Substitutions in a nanobody designed against a Streptomyces acyl carrier protein

Target, acyl carrier protein from Streptomyces: MTKGQPGGSSGRAAGEEQGTMAGAVYEKLVKILDETFGVEVEMIRAEATLSALELDSLAVAELAAMVQDEFGIKMSSADVGKGSTLAEVAAVIDAKMMSVAVAGS

Starting nanobody, numbered sequentially along the chain: QVQLVESGGGLVQAGGSLRLSCAASGFTSSNLVMAWYRQAPGKEREWVAAINAGGSITRYADSVKGRFTISRDNAKNTVYLQMNSLKPEDTAVYYCNVIEILSSDELKQYWGQGTQVTVSA

In silico complex, binder last:
């Protein structure tokens, strides 16, 4: 349940197209990087490391705290290392959300 | 008990200056990342500036860069936001935020009650 989009829209049934990773968690990370930290959207790619996006240890701590608030999960500084890619960070968040959702059901 | 007490808000004309303060107490760790956020009526709370525990690293939102300066006094456990060249769009409630980084690497986050800043045209 990490993706909150309504299912079954006709546009999706068309099998279009984009090819970009579009998970709800990843999209929120992109928004934070763009809107909060001013990272150029063209630089924001799944394989980019946090250090390659010029996020220092301060920015990483702020990002982790924002993720905790947004998704209601617990993050540690180890979960978001500067060598982590955006895909790896999204995967950690997804795993933590899935663990919380399973326990709650 | 953790306390964050903001002060220094008020009414000021565009082009003016204000200095916000946030006195922090009751933390068990000295590894505190301190930040300012703001929330204008009808808008989401937005991050403004942050400073690391040692005071050596600062970051600013693009909308305030060059006008605002974050600093801290670790002897008083107090963070400051010097706001210069204020604009009407800076009008918001400003919140002190602390991220306490524990030895277990756990992050705990705390919020102040906020202080109003109003910038008249």
């Amino acid at each position: 349940m990490t993706k909150g989009q309504p299912g079954g829209s006709s546009g999706r049934a068309a099998g279009e197209e984009q090819g970009t990773m579009a998970g709800a968690v990843y999209e929120k990370l992109v928004k934070i990087l763009d809107e909060t930290f001013g990272v150029e959207v063209e630089m924001i790619r799944a394989e980019a490391t946090l250090s390659a996006l010029e996020l220092d240890s301060l920015a990483v701590a702020e990002l982790a705290a924002m993720v905790q608030d947004e998704f209601g999960i617990k993050m540690s500084s180890a979960d978001v290392g500067k060598g982590s890619t955006l895909a790896e960070v999204a995967a950690v968040i997804d795993a933590k959300m899935m663990s919380v959702a399973v326990a709650g059901s | 008990q953790v306390q964050l007490v903001e002060s220094g808000g008020g009414l000021v004309q565009a082009g003016g200056s204000l200095r916000l303060s946030c006195a922090a107490s009751g933390f068990t760790s000295s590894n505190l990342v301190m930040a300012w956020y703001r929330q204008a009526p009808g808008k989401e709370r937005e991050w403004v500036a942050a400073i690391n525990a040692g005071g050596s690293i600062t970051r600013y939102a693009d909308s305030v860069k060059g006008r605002f300066t974050i600093s801290r006094d670790n002897a008083k456990n107090t963070v400051y936001l010097q706001m210069n060249s204020l604009k009407p769009e800076d009008t918001a409630v400003y919140y002190c935020n602390v991220i306490e980084i524990l030895s277990s690497d756990e992050l705990k986050q705390y919020w102040g009650q906020g202080t109003q800043v109003t910038v008249s045209a």

Every structure and binding outcome described here was predicted by computation rather than measured.

Mutant 1. Changing I to L at position 57, in CDR2, gave a predicted gain. The isoleucine had rested against target L58; the leucine kept that contact and also reached target D56. The two side chains are equal in size, so moving the branch away from the backbone probably gave a better fit. This mutant became the current lead.

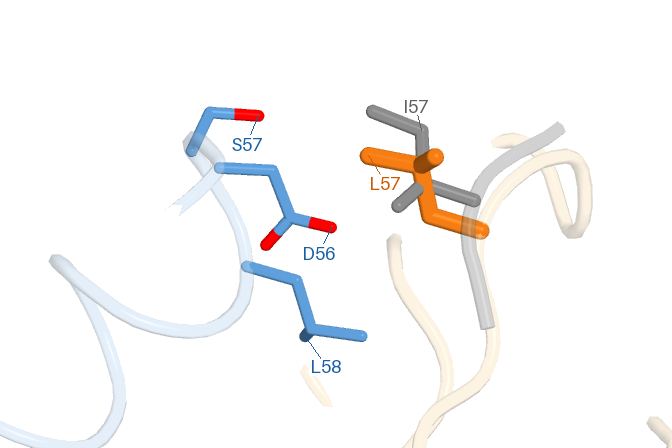
I to L at position 57, with the old side chain in gray, the new one in orange and target D56, S57 and L58 in blue. In every panel, a dashed line is a polar contact in that particular model; the text goes by what most predictions agree on, which may be fewer bonds.

Mutant 2. L to F at position 57 was predicted to be severely damaging. Leucine had lain against target D56 and L58, but with phenylalanine no reliable binding pose emerged. A broad, rigid ring may not fit where a branched aliphatic chain did. L57 stayed in the nanobody.

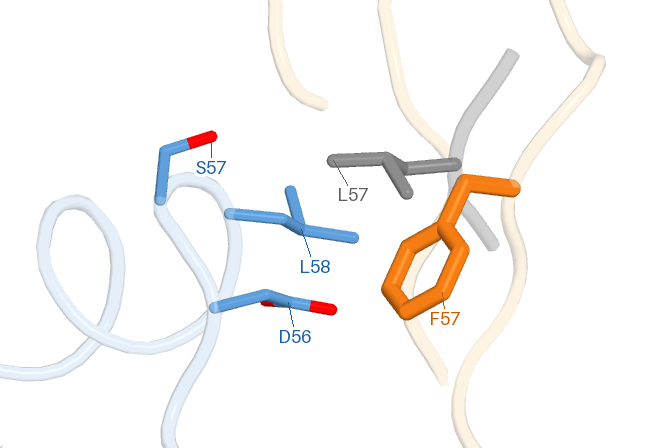
L to F at position 57, beside target D56, S57 and L58.

Mutant 3. With I to Y at position 99, in CDR3, the modelled interface deteriorated sharply. Isoleucine had packed against E62 and A65 on a target helix, whereas the mutant could not be placed with confidence. Alanine lets a partner come close to a helix, which probably left little room for tyrosine. The substitution was dropped.

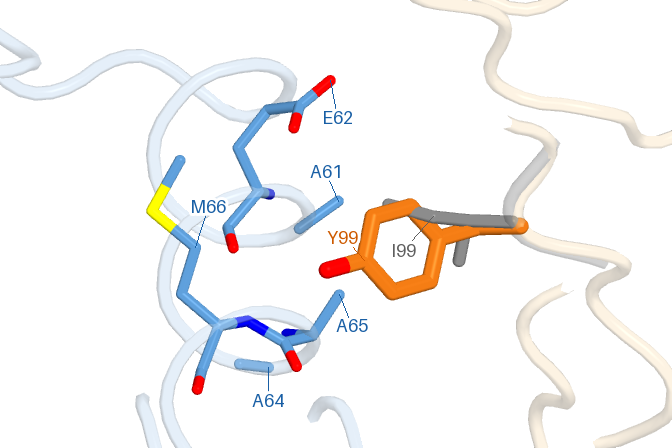
I to Y at position 99, laid onto the earlier design's pose near target A61, E62 and A65.

Mutant 4. R to V at position 59, in CDR2, brought a large predicted loss. Arginine had formed a salt bridge with target D56 and lain against target F37, L58 and A59. The valine mutant had no dependable pose, perhaps because a short nonpolar side chain offers the aspartate no polar partner. The current lead kept R59.

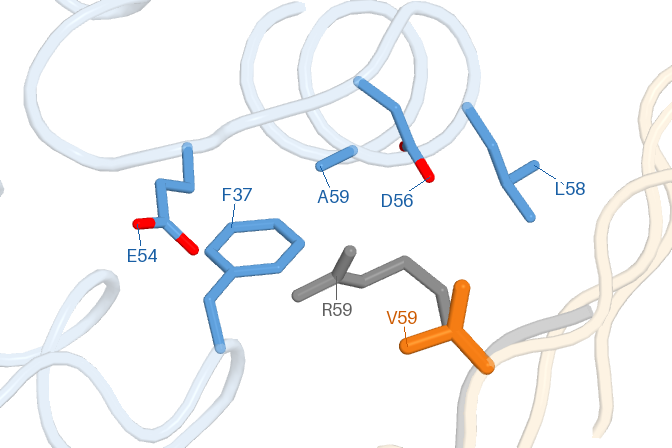
R to V at position 59, laid onto the earlier design's pose near target F37, D56, L58 and A59.

Mutant 5. D to E at position 105, in CDR3, produced a predicted loss. Aspartate had hydrogen-bonded to S77 in a target loop, while glutamate only grazed target S76, S77 and A78. The charge was the same, so the extra methylene group probably spoiled the geometry of the bond. It was not carried forward.

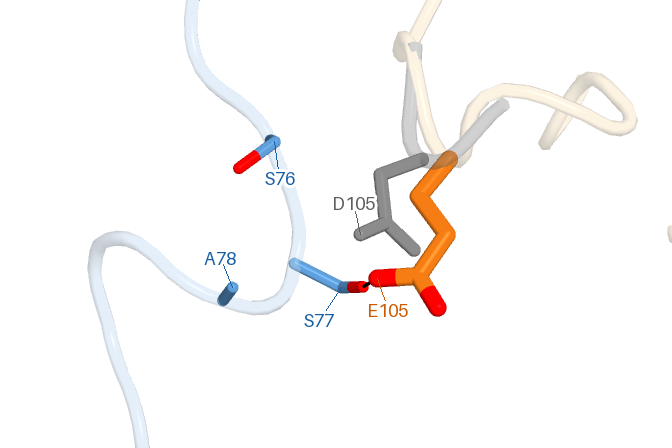
D to E at position 105, beside target S76, S77 and A78.

Mutant 6. The modelled interface improved with D to G at position 105. In place of the aspartate's hydrogen bond to target S77, glycine bonded to the same residue backbone to backbone. Having no side chain, glycine can adopt unusual backbone angles and may have let the two loops meet more comfortably. This became the current lead.

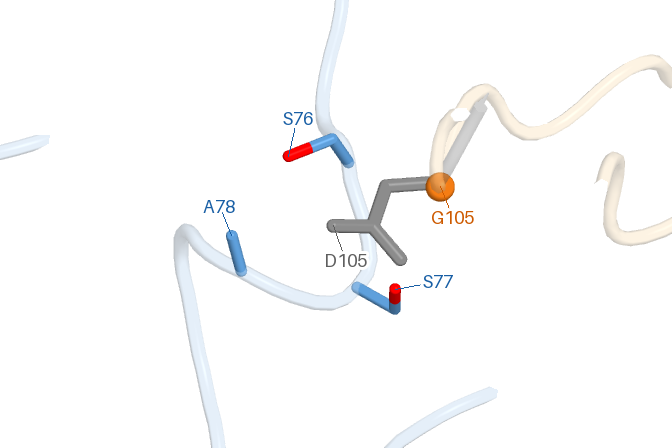
D to G at position 105, beside target S76, S77 and A78.

Mutant 7. L to E at position 107, in CDR3, was predicted to be highly damaging. Leucine had packed against target A64 and M75, with a backbone hydrogen bond to target Q68. With glutamate, the pose became uncertain. Burying a charge against alanine and methionine is costly, which is a likely explanation. L107 was retained.

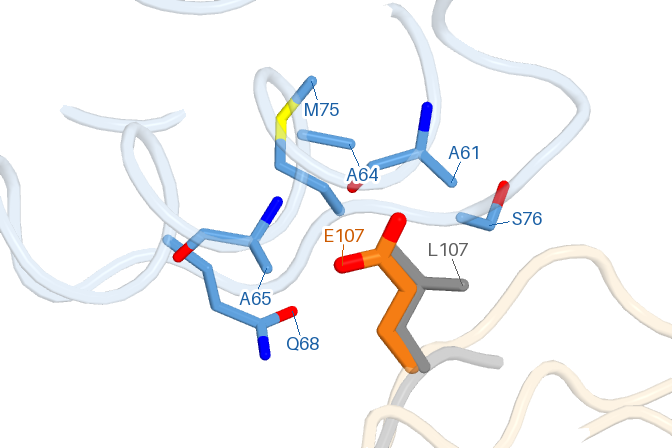
L to E at position 107, laid onto the earlier design's pose near target A64, Q68 and M75.

Mutant 8. A large predicted loss followed A to V at position 50, in CDR2. Alanine had sat against target L58 and E62, and the valine mutant yielded no trustworthy complex. The space was probably too tight for two more methyl groups, since added hydrophobic bulk helps only where there is room for it. The alanine stayed.

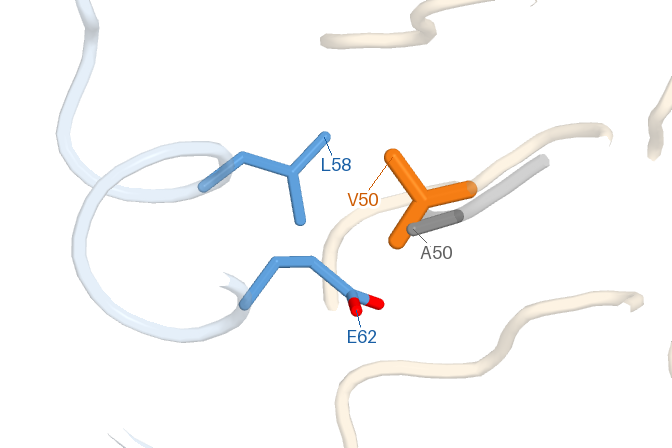
A to V at position 50, beside target L58 and E62.

Mutant 9. I to F at position 99 caused a steep predicted loss. Isoleucine's packing on target E62 and A65 gave way to a complex with no convincing pose. Phenylalanine lacks tyrosine's hydroxyl yet fared similarly, which points to the aromatic ring as the problem. The current lead was unchanged.

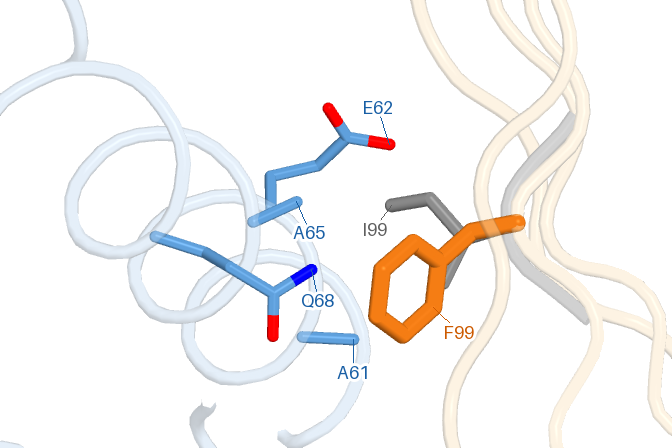
I to F at position 99, laid onto the earlier design's pose near target A61, E62 and A65.

Mutant 10. With L to S at position 107, the modelled interface deteriorated greatly. Leucine's contacts with target A64, M75 and Q68 disappeared, and the nanobody took a different pose in which serine hydrogen-bonded to target D79, partly through backbone atoms. Together with the glutamate result, this suggested that leucine's nonpolar packing helped anchor CDR3. The mutant was set aside.

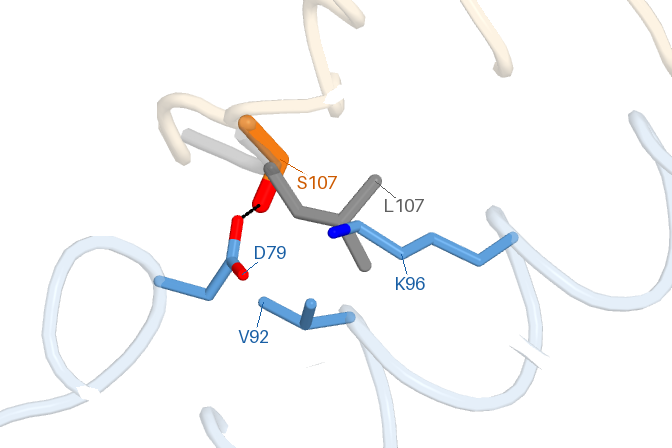
L to S at position 107, with the old binder laid onto the new pose near target D79, V92 and K96.

Mutant 11. I to L at position 99 was predicted to be advantageous. The packing shifted from target E62 and A65 to target A61 and A65, two alanines one helical turn apart. Nanobody Q109 also came to rest on target A65 and hydrogen-bonded to its backbone. Leucine seemed to match this small nonpolar patch without the bulk of a ring, and the mutant became the current lead.

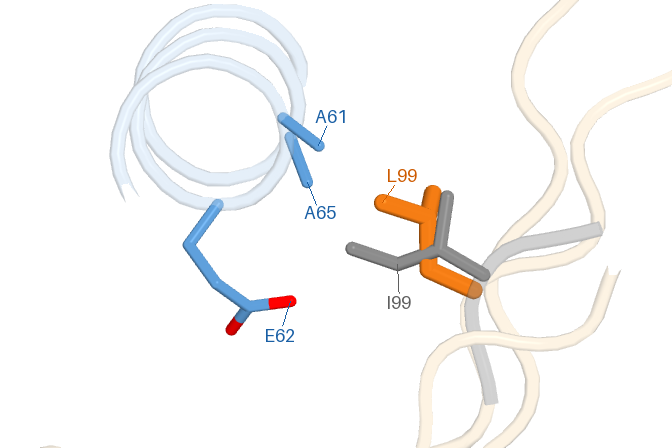
I to L at position 99, beside target A61, E62 and A65.

Mutant 12. R to K at position 59 led to a large predicted loss. Lysine lay against target F37 and A59 but lost arginine's salt bridge to target D56 and its packing on target L58. A new contact between nanobody L107 and target S76 did not compensate. Positive charge alone was apparently insufficient when the side chain failed to engage the aspartate. Arginine was kept.

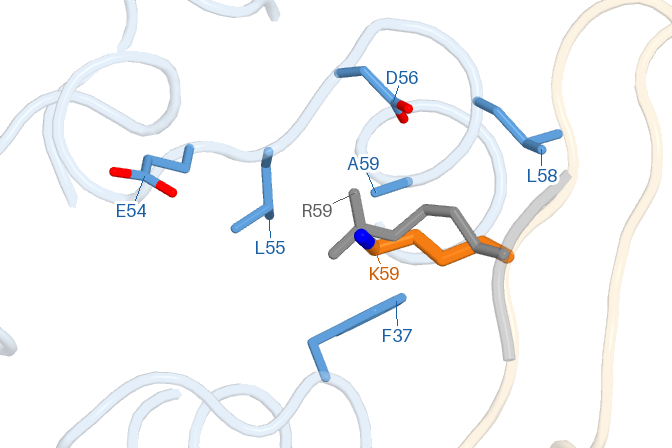
R to K at position 59, beside target F37, D56, L58 and A59.

Mutant 13. Four substitutions came together: T to W at position 58 in CDR2, and L to P at position 99, E to I at position 106 and L to V at position 107 in CDR3. The set was predicted to be severely damaging, and no reliable pose was found. Nanobody T58 and E106 had only brushed target L58 and K74, respectively, whereas L99 had packed on target A61 and A65, and L107 on target A64 and M75. Losing both leucines was a plausible cause, but no single change could be blamed. None was kept.

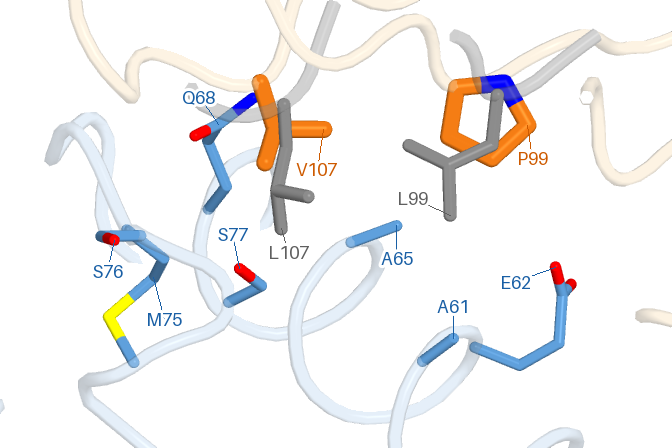
L to V at position 107 and L to P at position 99, laid onto the earlier design's pose near target A61, A65, Q68 and M75.

Mutant 14. The result of L to G at position 57 was a predicted loss. Leucine's packing on target L58 dwindled to a marginal touch, and a new salt bridge from nanobody E106 to target K74 did not make up for it. Removing the side chain probably left target L58 less well covered. The current lead stood.

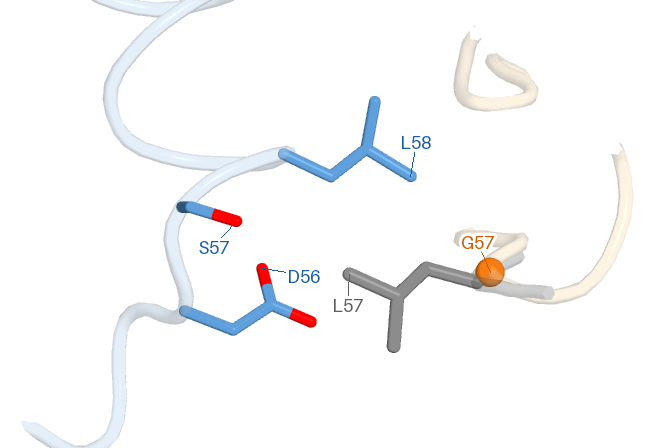
L to G at position 57, beside target D56, S57 and L58.

Mutant 15. L to F at position 57, now made in a lead carrying G105 and L99, again gave a large predicted loss. Leucine had packed on target L58, and phenylalanine once more left the pose unresolved. The same result in two backgrounds strengthened the inference that the ring fitted poorly. Leucine remained.

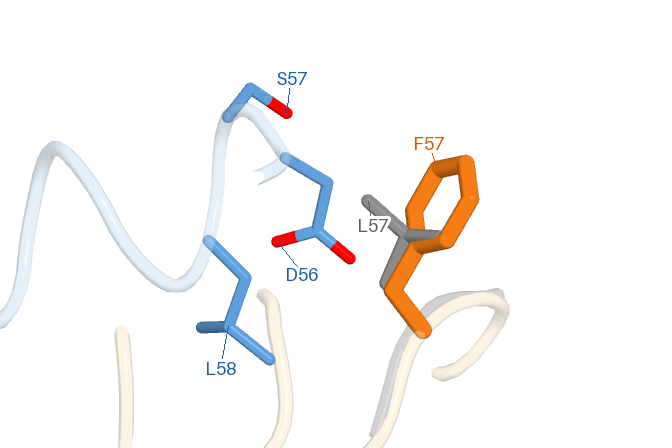
L to F at position 57, shown with target D56, S57 and L58.

Mutant 16. S to P at position 104, in CDR3, made the modelled interface deteriorate markedly. Serine had only skimmed target S76, and proline made no lasting contact. Nanobody Y37 gained a hydrogen bond to target E62, and L107 gained packing on target S76, so the contacts did not explain the loss. Proline's rigid backbone may have strained the loop next to G105. It was not adopted.

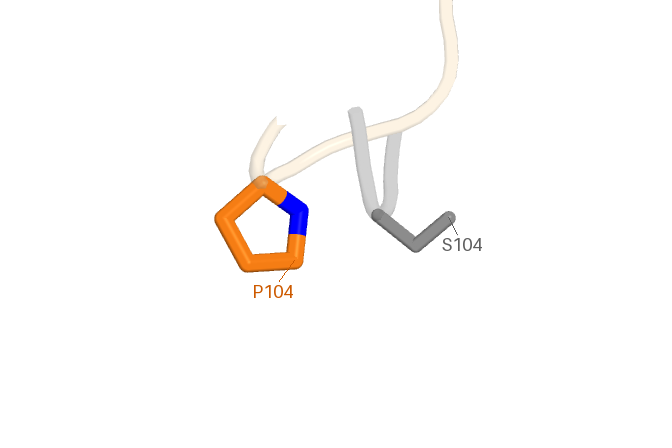
S to P at position 104, with no target residue close enough to be drawn.

Mutant 17. L to D at position 57 was predicted to be strongly damaging. Aspartate hardly reached target L58, on which leucine had packed, and nanobody R59 lost its hold on that residue too. A hydrogen bond to target E62 passed from nanobody W47 to Y37, and nanobody E44 came near the like-charged target E35. Aspartate fared worse than glycine, possibly because it put a negative charge near target D56 as well as removing nonpolar surface. The current lead kept L57.

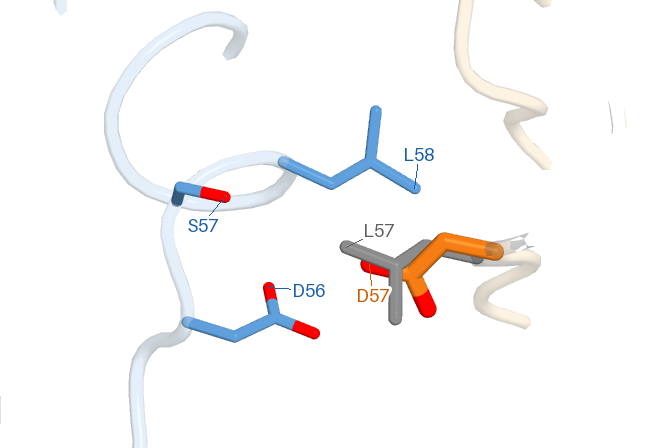
L to D at position 57, beside target D56, S57 and L58.

Mutant 18. This mutant combined V to L at position 33 in CDR1, S to D at position 56 and R to S at position 59 in CDR2, and L to G at position 102 in CDR3. Together they gave a predicted gain. L33 kept valine's contact with target L58 and added target E62. S59 replaced the salt bridge to target D56 with a hydrogen bond, keeping the packing on target L58 but not on target A59. Nanobody positions 56 and 102 made no steady contact before or after. In the framework, Y37 gained a hydrogen bond to target E62 and packing on target E62 and M66, while W47 lost its bond to target E62 and its packing on target T36 and M66. No substitution could be credited alone, but the salt bridge was dispensable in this setting. All four entered the current lead.

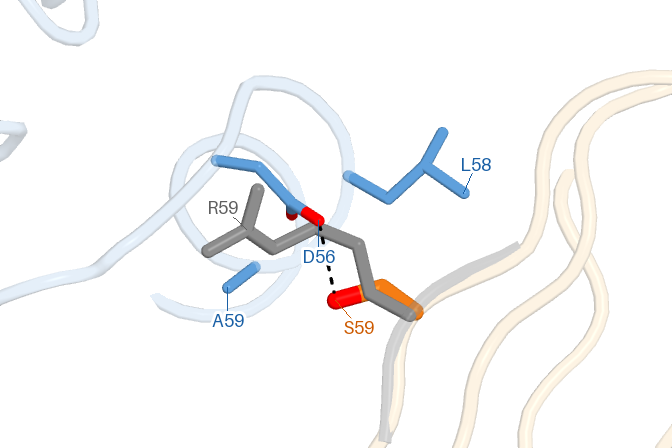
R to S at position 59, with the old binder laid onto the new pose near target D56, L58 and A59.

Mutant 19. Q to R at position 109, in CDR3, resulted in a large predicted loss. Glutamine had hydrogen-bonded to target D69; arginine formed salt bridges with target E62 and D69 and lay against target A65. However, nanobody L33 lost its contact with target E62, and framework R45 and E46 both lost theirs with target T36. The longer side chain may have secured its charge pairs by shifting the rest of the interface. Q109 was retained.

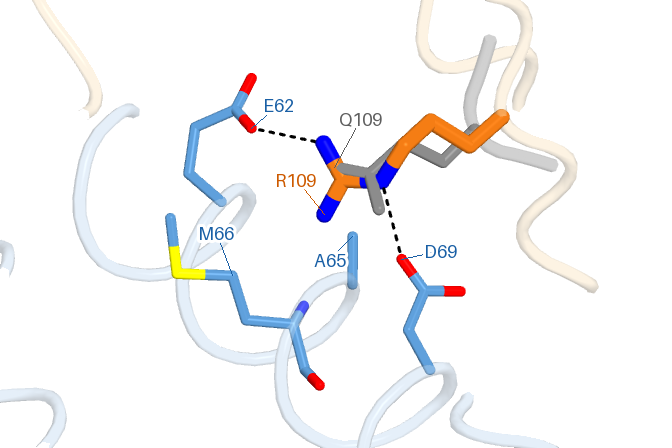
Q to R at position 109, beside target E62, A65, M66 and D69.

The best design overall was mutant 18, which differed from the start by L33, D56, L57, S59, L99, G102 and G105. It showed a large predicted gain over the starting nanobody, and its interface was modelled with confidence.

Final nanobody: QVQLVESGGGLVQAGGSLRLSCAASGFTSSNLLMAWYRQAPGKEREWVAAINAGGDLTSYADSVKGRFTISRDNAKNTVYLQMNSLKPEDTAVYYCNVLEIGSSGELKQYWGQGTQVTVSA

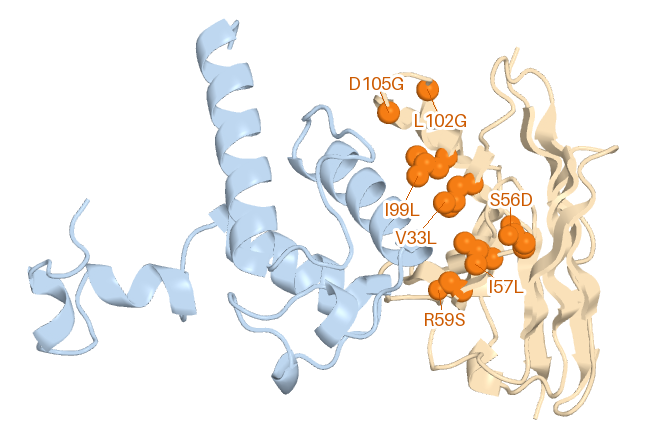
The whole final complex, with the target in pale blue, the nanobody in pale orange and the side chains that differ from the start as orange spheres.

For this target, the predictions favored closely fitted aliphatic side chains supported by a few hydrogen bonds. Around target L58, they favored leucine at nanobody position 57 and a small alanine at 50, joined by L33 in the best combination. Position 59 did best with a residue that both bonded to target D56 and touched target L58, as arginine did, and as serine did alongside three other changes. In CDR3, they favored leucine at 99 against target A61 and A65, leucine at 107 against target A64 and M75, glycine at 105 for a backbone bond to target S77, and glutamine at 109 for a hydrogen bond to target D69.

The framework also carried part of the modelled interface, though it was never varied. Its aromatic Y37, W47 and W111 together covered target F37, A59, E62 and M66, and nanobody residues 45 to 47 engaged target T36. Two like-charge pairs remained untested: nanobody E44 near target E35, and nanobody D62 near target E54.

The predictions disfavored aromatic rings at nanobody positions 57 and 99, glycine or aspartate at 57, extra bulk at 50, valine or lysine at 59, proline at 104, glutamate at 105, polar replacements at 107 and arginine at 109. Although the target's face was acidic, they favored preserving the packing across it over adding salt bridges.